The starting design is an antibody Fv modelled against a dodecin family protein from Actinomycetota, with CDR-H3 lying along a target strand and the light chain alongside. All structures and binding effects here come from evaluating computer-generated interfaces, not from measurement.

Target: MRYAEIRLVSGDVHAVEGTLEEVEKGLSDAARSGQARLAWFKEHDTGDQIGINPAHVAVLRASETSD

Starting design: VH: EVQLVESGGGLVQPGGSLRLSCAASGFTFSDYEMHWVRQAPGKGLEWVASIYPDTGRTYYADSVKGRFTISADTSKNTAYLQMNSLRAEDTAVYYCARGIEYRPGYPTIALDYWGQGTLVTVSS VL: DIQMTQSPSSLSASVGDRVTITCRASQSIYDFLAWYQQKPGKAPKLLIYSASTLYSGVPSRFSGSRSGTDFTLTISSLQPEDFATYYCQQALKLPWTFGQGTKVEIK

This is the structural model for those sequences.
């Protein structure tokens, strides 16, 4: 499994577990809720849960690792 | 139907090594995080290590980092915990447990199946 | 690390009593809290996840709630099979941490 990088409009970048497709779907599902619902991911480097506001996402890109 | 069976516990001297196994059945192994949680005699629960079997990504408690290695063999549906440089404070029952399936975009929250545990005793 | 402070450490109650166990997180963990039941010589069993969601097969007399960083497990009418030790666990950040446990003894 690869991780995806989420760049926020602030410029902050977060690496999260999941394929590009899975992460995009997670962001899309949260955005569709219309309640400022966070999309929760496992952060790649820490294993922590991180909540991403889909309205603040600027760029989504896949990253590959040999881990 | 879901089963987790630990093995490999025993008595070992300080500085010794043991390898624990967690044989899994009844679910798609690669879809789930696998965890080791330990409980010293008469004490509470302490998280030790985690692995995603699909990718091999691993996480460790500070108390075991550098000494323990979690691994998985997806062809055998088995997780392992290699324990090196064992200390008296590592004495515990070691449980393997399955995390609720990770869905990117949704919270991951609990350990829903646990094995029976295997006792590791580190004593001179 | 997020510390989970559980209280009381033990209690005695009669069959039929309402039992309340509390757990406080040292910082916000949102709803990332689970409750487990453990009987002597057995592995823990999941009761509640996401602070208030009852796990499949768990009797409805168990409930969970959150107020800020304070979490509560309630057993509305204690049964003889509820004699066990109960643990809370936060699942927001690694290391996952557990409360120290609450032993429930039946009079």
């Amino acid at each position: 499994m690869r991780y995806a990088e989420i760049r926020l409009v602030s410029g902050d970048v977060h690496a999260v577990e999941g394929t590009l497709e899975e992460v995009e779907k997670g962001l899309s599902d949260a955005a569709r809720s219309g309640q400022a619902r966070l999309a929760w991911f496992k952060e790649h480097d820490t294993g922590d849960q991180i909540g991403i506001n889909p309205a603040h996402v600027a760029v989504l890109r896949a990253s590959e690792t040999s881990d | 139907e879901v089963q987790l069976v630990e093995s490999g516990g025993g008595l070992v001297q300080p500085g010794g090594s043991l390898r624990l196994s967690c044989a899994a059945s009844g679910f798609t192994f690669s879809d789930y995080e696998m965890h080791w949680v330990r409980q010293a005699p008469g004490k509470g629960l302490e998280w030790v290590a985690s692995i995603y079997p699909d990718t091999g990504r691993t996480y460790y408690a500070d108390s075991v980092k550098g000494r323990f290695t979690i691994s998985a063999d997806t062809s055998k549906n088995t997780a392992y915990l290699q324990m090196n440089s064992l200390r008296a404070e590592d004495t515990a029952v070691y449980y393997c447990a399955r995390g609720i399936e990770y869905r990117p975009g949704y919270p991951t929250i609990a350990l829903d199946y646990w094995g029976q545990g295997t006792l590791v005793t580190v004593s001179s | 690390d997020i510390q989970m402070t559980q209280s009381p450490s033990s209690l005695s109650a009669s069959v039929g009593d309402r039992v309340t166990i509390t757990c406080r997180a040292s910082q916000s963990i949102y709803d990332f809290l689970a409750w487990y039941q453990q009987k002597p010589g057995k592995a823990p069993k999941l009761l509640i996840y996401s602070a208030s969601t009852l796990y499949s097969g768990v009797p409805s007399r168990f409930s969970g709630s959150r107020s800020g960083t304070d979490f509560t497990l309630t057993i509305s009418s204690l049964q003889p099979e509820d004699f066990a030790t109960y643990y809370c666990q936060q699942a927001l950040k690694l290391p996952w941490t557990f409360g120290q446990g609450t032993k429930v003894e039946i009079k």

Numbering runs sequentially along each chain, and binder residues are marked VH or VL. VH Tyr102 to Pro107 follow the target's Trp40–Lys42 strand and reach the helix carrying its Glu22 and Asp29. CDR-H2 meets the target's Met1, Lys42 and His44, while CDR-L1 and CDR-L3 cover its Trp40 and Gln49.

## Trial 1: VH 102 and 105

We begin with VH Tyr102 to Trp and VH Gly105 to Asp. The tyrosine hydrogen-bonds to the backbone of target Glu17 and Lys42 and rests against both, and against Phe41. The glycine makes a main-chain hydrogen bond with target Trp40.

With these substitutions, predicted affinity falls sharply. The variant cannot be placed reliably, so there are no new contacts to read. Added bulk at either closely fitted position could be responsible.

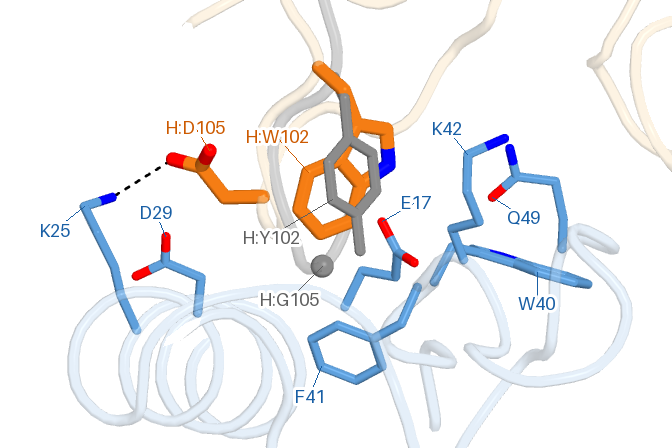
VH Tyr102 to Trp and Gly105 to Asp near target Glu17, Trp40, Phe41 and Lys42, with old side chains gray, new ones orange and target residues blue. In every panel, a dashed line is a polar contact in that particular model; the text follows the consensus of the predictions, so the two can differ.

## Trial 2: VH 109 and VL 91

VH Ile109 to Ala trims a CDR-H3 residue with no stable target contact. VL Ala91 to Gly trims a CDR-L3 residue that grazes target Gln49.

Make both and predicted binding goes up, so this variant becomes the parent. Each new residue only brushes target Gln49, which hardly explains the gain. Smaller side chains may let the loops settle better.

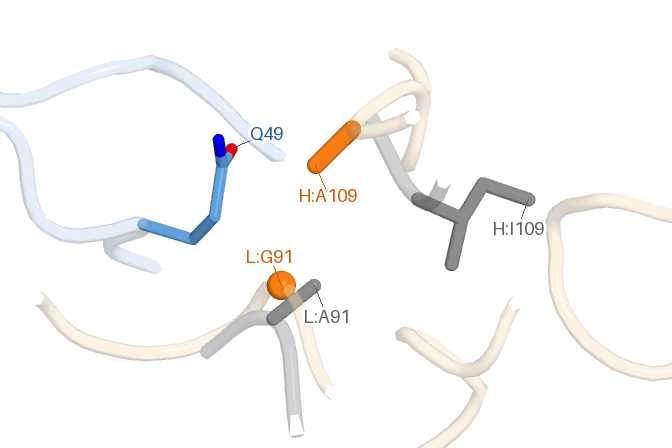
VH Ile109 to Ala and VL Ala91 to Gly beside target Gln49.

## Trial 3: VL 32 and 92

Here we have VL Phe32 to His and VL Leu92 to Phe. The original phenylalanine lies against target Trp40 and Gln49, and the leucine's backbone hydrogen-bonds to that of Gln49.

The variant is modelled as roughly equivalent to the parent, which we keep. VL His32 touches the same partners, while VL Phe92 retains the backbone bond and leans on both. A different flat ring seems acceptable at VL 32, although the two effects could be cancelling.

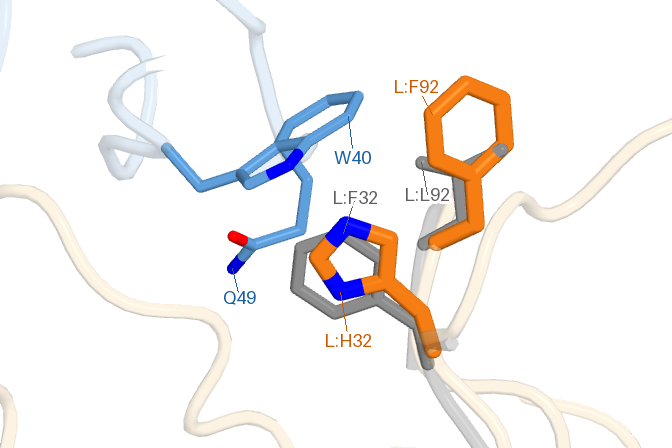
VL Phe32 to His and Leu92 to Phe with target Trp40 and Gln49.

## Trial 4: VH 104 and 105

VH Pro104 to Gly removes a ring that sits against target Glu22 and Phe41. VH Gly105 to Arg adds a long side chain where the loop bonds to target Trp40.

The target is expected to find this a looser partner, and the parent stays. VH Arg105 reaches target Glu22 but loses the Trp40 bond, VH Gly104 makes no lasting contact, and VH Tyr102 loses its hydrogen bonds. New contacts from VH Pro107 and VL Leu92 do not compensate. The pair probably disturbs the turn that positions the tyrosine.

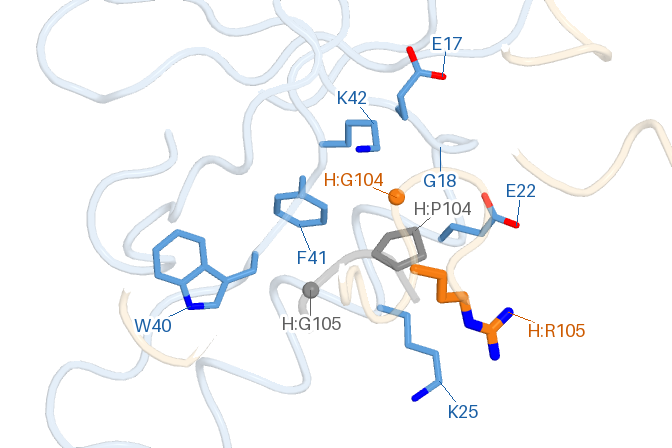
VH Pro104 to Gly and Gly105 to Arg near target Glu17, Glu22, Trp40 and Phe41.

## Trial 5: VH 104 and VL 32

VH Pro104 to Asn again replaces the ring against target Glu22 and Phe41. It comes with VL Phe32 to Leu, beside target Trp40 and Gln49.

In the model, the pair appears to impair binding severely and is dropped. VL Leu32 keeps its partners, but VH Asn104 only skims target Gly26. VH Tyr102 loses its hydrogen bonds, and VH Tyr106 loses its bond to target Asp29. Disruption on both sides suggests that the proline braces the loop, though the leucine may share the blame.

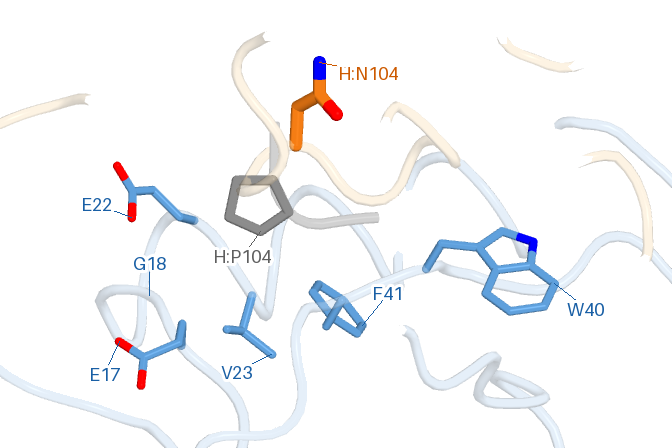
VH Pro104 to Asn near target Glu22, Val23 and Phe41.

## Trial 6: VH 31 and 105

VH Asp31 to Asn alters a CDR-H1 residue with no consistent contact. VH Gly105 to Val puts a branched side chain at the backbone link to target Trp40.

Applied to the parent, these are predicted to be detrimental and are not kept. VH Asn31 remains uninvolved. VH Val105 meets target Gly26 and gives up the Trp40 bond, while VH Tyr52 and Tyr102 lose target Glu17. There is probably too little room for a side chain between the target's helix and strand.

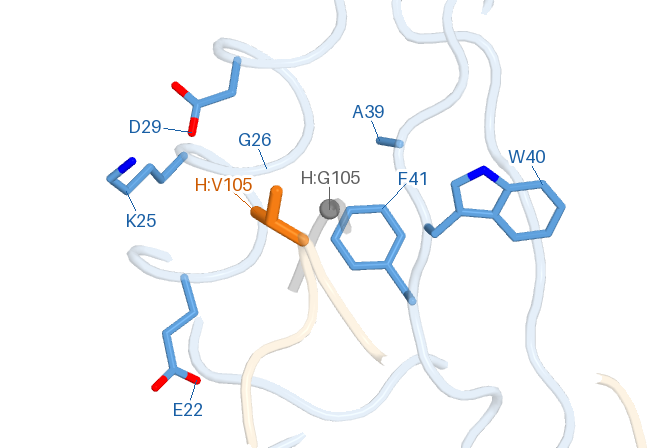
VH Gly105 to Val among target Glu22, Gly26, Asp29 and Trp40.

## Trial 7: VH 55 and VL 32

VH Thr55 to Pro changes a CDR-H2 residue touching target Met1. VL Phe32 to Tyr adds a hydroxyl to the ring against target Trp40 and Gln49.

Affinity is expected to decrease, so the parent stands. Yet VL Tyr32 gains a hydrogen bond to target Gln49, and VH Asp54 and Tyr59 gain bonds to the target backbone. VH Pro55 merely grazes target His44, and VH Tyr52 leaves target Glu17. Proline may distort CDR-H2; whatever the cause, extra hydrogen bonds do not guarantee a better prediction.

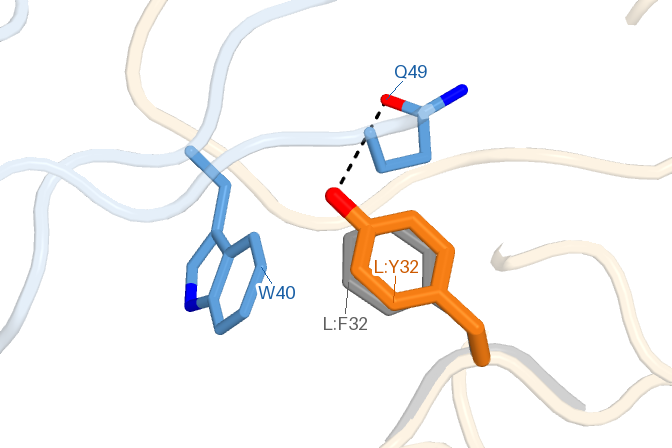
VL Phe32 to Tyr beside target Trp40 and Gln49.

## Trial 8: VH 52 and VL 91

VH Tyr52 to Leu replaces a ring contacting target Met1, Glu17 and Lys42. VL Gly91 to Pro stiffens CDR-L3 where it brushes target Gln49.

Make these and computed binding drops steeply, so we discard them. No dependable pose emerges. Leucine may suit those charged neighbours poorly, or proline may force an awkward backbone.

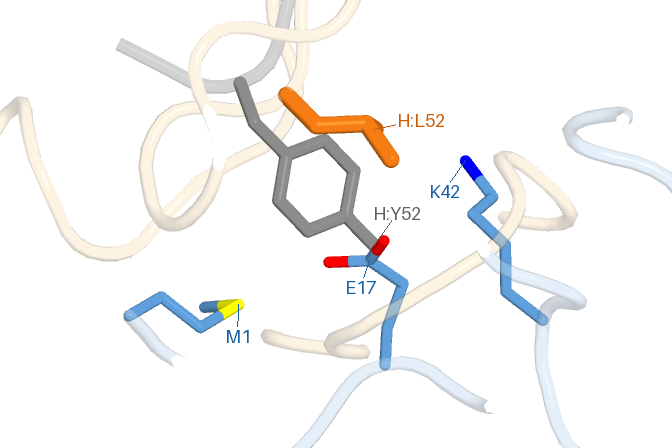
VH Tyr52 to Leu, laid onto the parent's pose, with target Met1, Glu17 and Lys42.

## Trial 9: VH 54 and 102

VH Asp54 to Glu lengthens a residue that hydrogen-bonds to the backbone of target Met1. VH Tyr102 to Ile replaces the ring engaging target Glu17, Phe41 and Lys42.

The variant is modelled as a compromised binder and is set aside. VH Glu54 forms a salt bridge with target Arg2, but VH Ile102 holds no stable contact. Isoleucine lacks tyrosine's reach and hydroxyl, a loss that probably outweighs the peripheral charge pair.

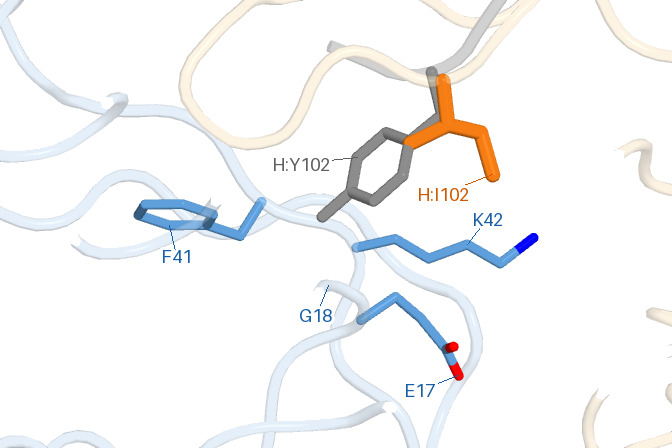
VH Tyr102 to Ile near target Glu17, Phe41 and Lys42.

## Trial 10: VH 102 and VL 32

VH Tyr102 to Asp places a short acid at the contact with target Glu17, Phe41 and Lys42. VL Phe32 to Tyr returns, beside target Trp40 and Gln49.

The prediction is a much looser partner, and the parent is retained. The pose is too uncertain to interpret. VL Tyr32 was compatible with a defined pose earlier, so I suspect the aspartate, which removes the ring and could repel target Glu17.

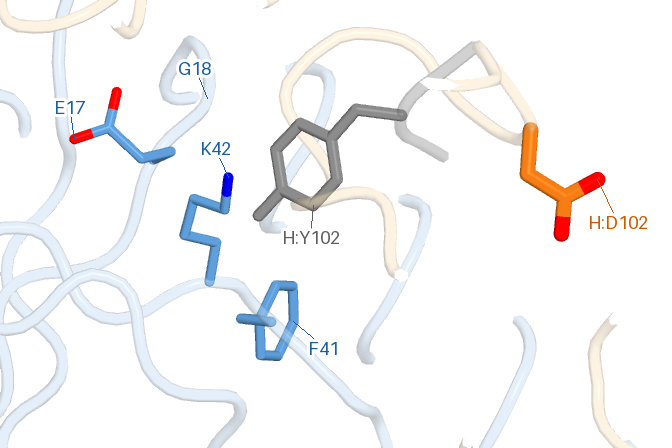
VH Tyr102 to Asp, laid onto the parent's pose, near target Glu17, Phe41 and Lys42.

## Trial 11: VH 57 and 106

VH Arg57 to His shortens a residue bonded to the backbone of target His44 and Asp45. VH Tyr106 to Asn replaces a ring that touches and hydrogen-bonds to target Asp29, while its main chain bonds to Trp40.

Together they appear to impair modelled binding, and neither is kept. VH His57 retains only the bond to target His44, and VH Asn106 only the one to target Trp40. Both seem too short to reach their aspartates.

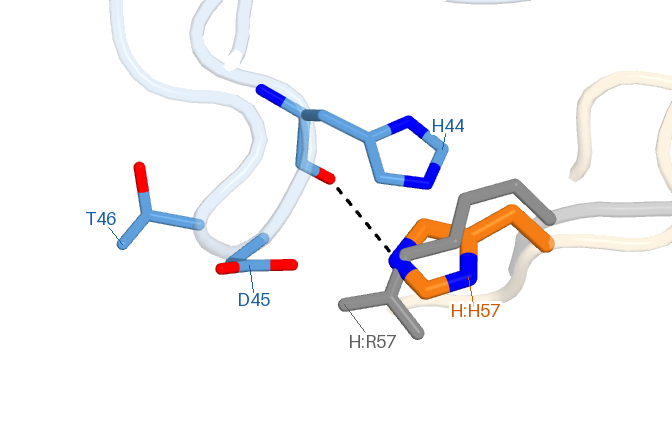
VH Arg57 to His with target His44, Asp45 and Thr46.

## Trial 12: VH 52 and VL 93

VH Tyr52 to Lys puts a positive charge at the contact with target Met1, Glu17 and Lys42. VL Lys93 to Glu reverses the charge of a residue touching target Asp48.

The pair is predicted to be beneficial and gives us a new parent. VH Lys52 forms a salt bridge with target Glu17, despite lying near target Lys42, and VL Glu93 makes no persistent contact. VL Gly91 gains a backbone hydrogen bond to target Gln49, and VH Tyr59 shifts its bond from target His44 to Thr46. Either the salt bridge or the adjustment around Gln49 could be helping.

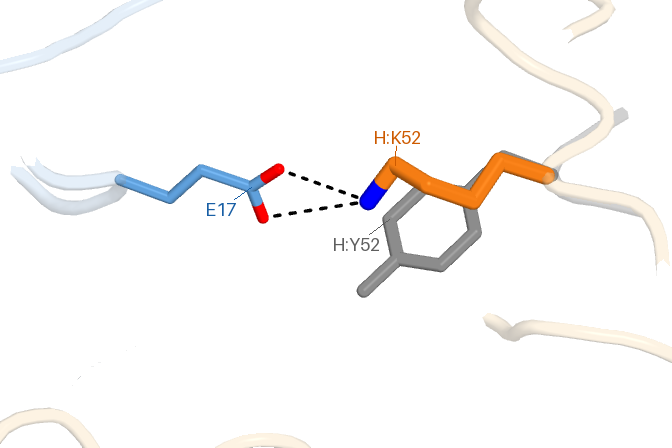
VH Tyr52 to Lys beside target Glu17, with the earlier binder laid onto the variant's pose.

## Trial 13: VH 99 and VL 94

VH Gly99 to Leu adds bulk at the base of CDR-H3, and VL Leu94 to Thr makes CDR-L3 more polar. Neither residue steadily touches the target in the parent.

Affinity is expected to increase, and both are carried forward. The new residues make no direct contact either. Instead, VH Thr108 gains a backbone hydrogen bond to target Gln49, VL Tyr30 meets target Leu38, and VL Asp31 meets target Arg37. The salt bridges from VH Glu33 to target Lys42 and from VH Lys52 to target Glu17 disappear. I infer an indirect effect that shifts contact toward CDR-L1.

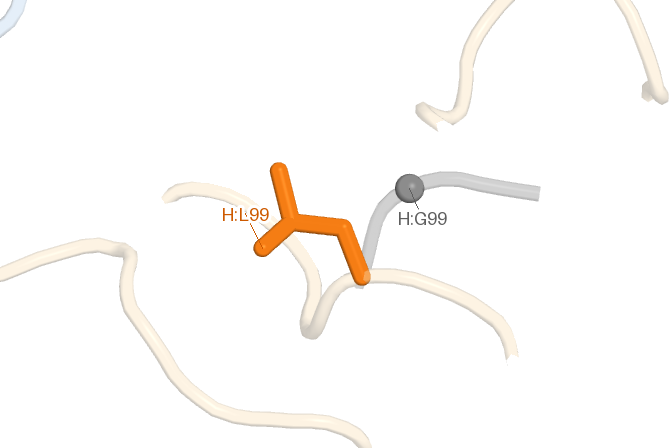
VH Gly99 to Leu, with no target residue close enough to be drawn.

## Trial 14: VH 102 and 105

VH Tyr102 to Thr shortens the side chain engaging target Glu17, Phe41 and Lys42. VH Gly105 to Ser adds a small one at the link to target Trp40.

Make these and predicted binding goes far down, leaving the parent in place. The pose shifts: VH Thr102 has no firm contact, VH Ser105 loses the backbone bond, and VH Tyr106 leaves target Asp29. Recovered contacts from VH Glu33, Thr55 and Arg57 apparently cannot replace a well-seated CDR-H3.

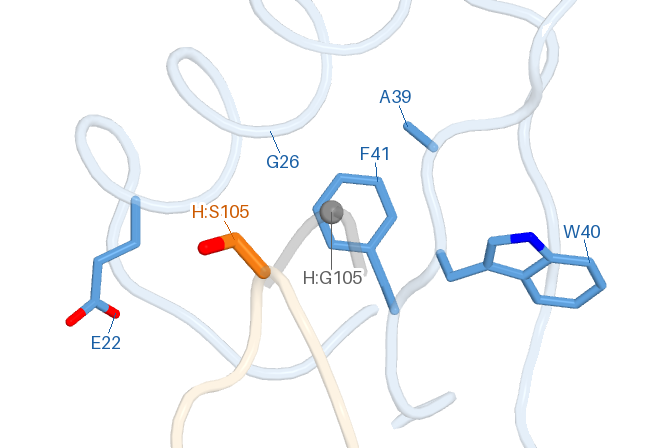
VH Gly105 to Ser among target Glu22, Gly26 and Trp40.

## Trial 15: VH 104 and 106

VH Pro104 to Leu replaces the ring against target Glu22 and Phe41. VH Tyr106 to Lys changes the residue bonded to target Asp29 and Trp40.

This variant is modelled as a badly compromised binder and is not adopted. It has no trustworthy pose. Although lysine could in principle pair with target Asp29, losing both rings probably costs the loop its shape and fit.

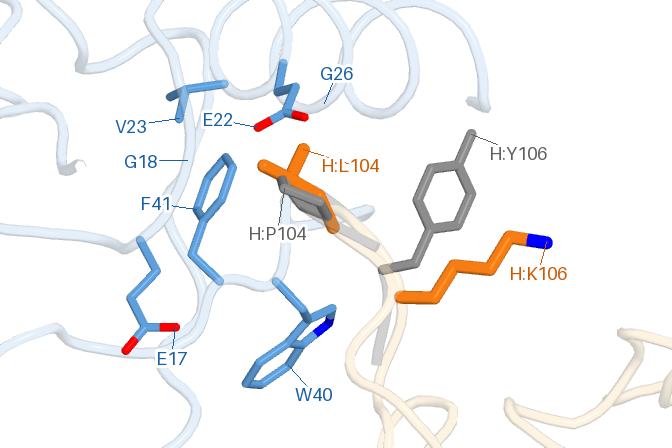
VH Pro104 to Leu and Tyr106 to Lys near target Glu22, Gly26, Trp40 and Phe41.

## What the target wants

The best design comes from trial 13 and is predicted to bind far better than the start, with a confidently modelled interface. It carries VH Tyr52 to Lys, Gly99 to Leu and Ile109 to Ala, plus VL Ala91 to Gly, Lys93 to Glu and Leu94 to Thr.

Final design: VH: EVQLVESGGGLVQPGGSLRLSCAASGFTFSDYEMHWVRQAPGKGLEWVASIKPDTGRTYYADSVKGRFTISADTSKNTAYLQMNSLRAEDTAVYYCARLIEYRPGYPTAALDYWGQGTLVTVSS VL: DIQMTQSPSSLSASVGDRVTITCRASQSIYDFLAWYQQKPGKAPKLLIYSASTLYSGVPSRFSGSRSGTDFTLTISSLQPEDFATYYCQQGLETPWTFGQGTKVEIK

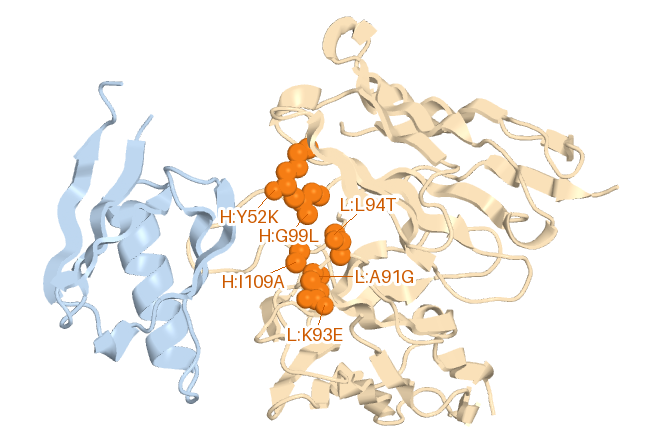
The whole final complex, with the target pale blue, the binder pale orange and side chains that differ from the start as orange spheres.

The predictions favor an intact CDR-H3 tip. That means tyrosine at VH 102 to reach the backbone of target Glu17 and Lys42, proline at VH 104 against target Glu22 and Phe41, glycine at VH 105 for close approach to target Trp40, and tyrosine at VH 106 for target Asp29. Every variant altering these positions fares worse, although each carries two substitutions, so individual roles remain inferences.

Around that core, the models favor rings against target Trp40, supplied by VH Pro107, VL Tyr30 and VL Phe32, with histidine possibly tolerated at VL 32. The backbone of VH Thr108 bonds to target Gln49, and the acidic VL Asp31 forms a salt bridge with target Arg37. VH Arg103 sits near the like-charged target Lys25, a possible liability that remains untested.

The predicted gains come in pairs from supporting positions, none of which steadily contacts the target in the final model. That is where to explore. Avoid adding a side chain at VH 105, replacing the tip's proline or tyrosines, or trading their fit for a peripheral salt bridge.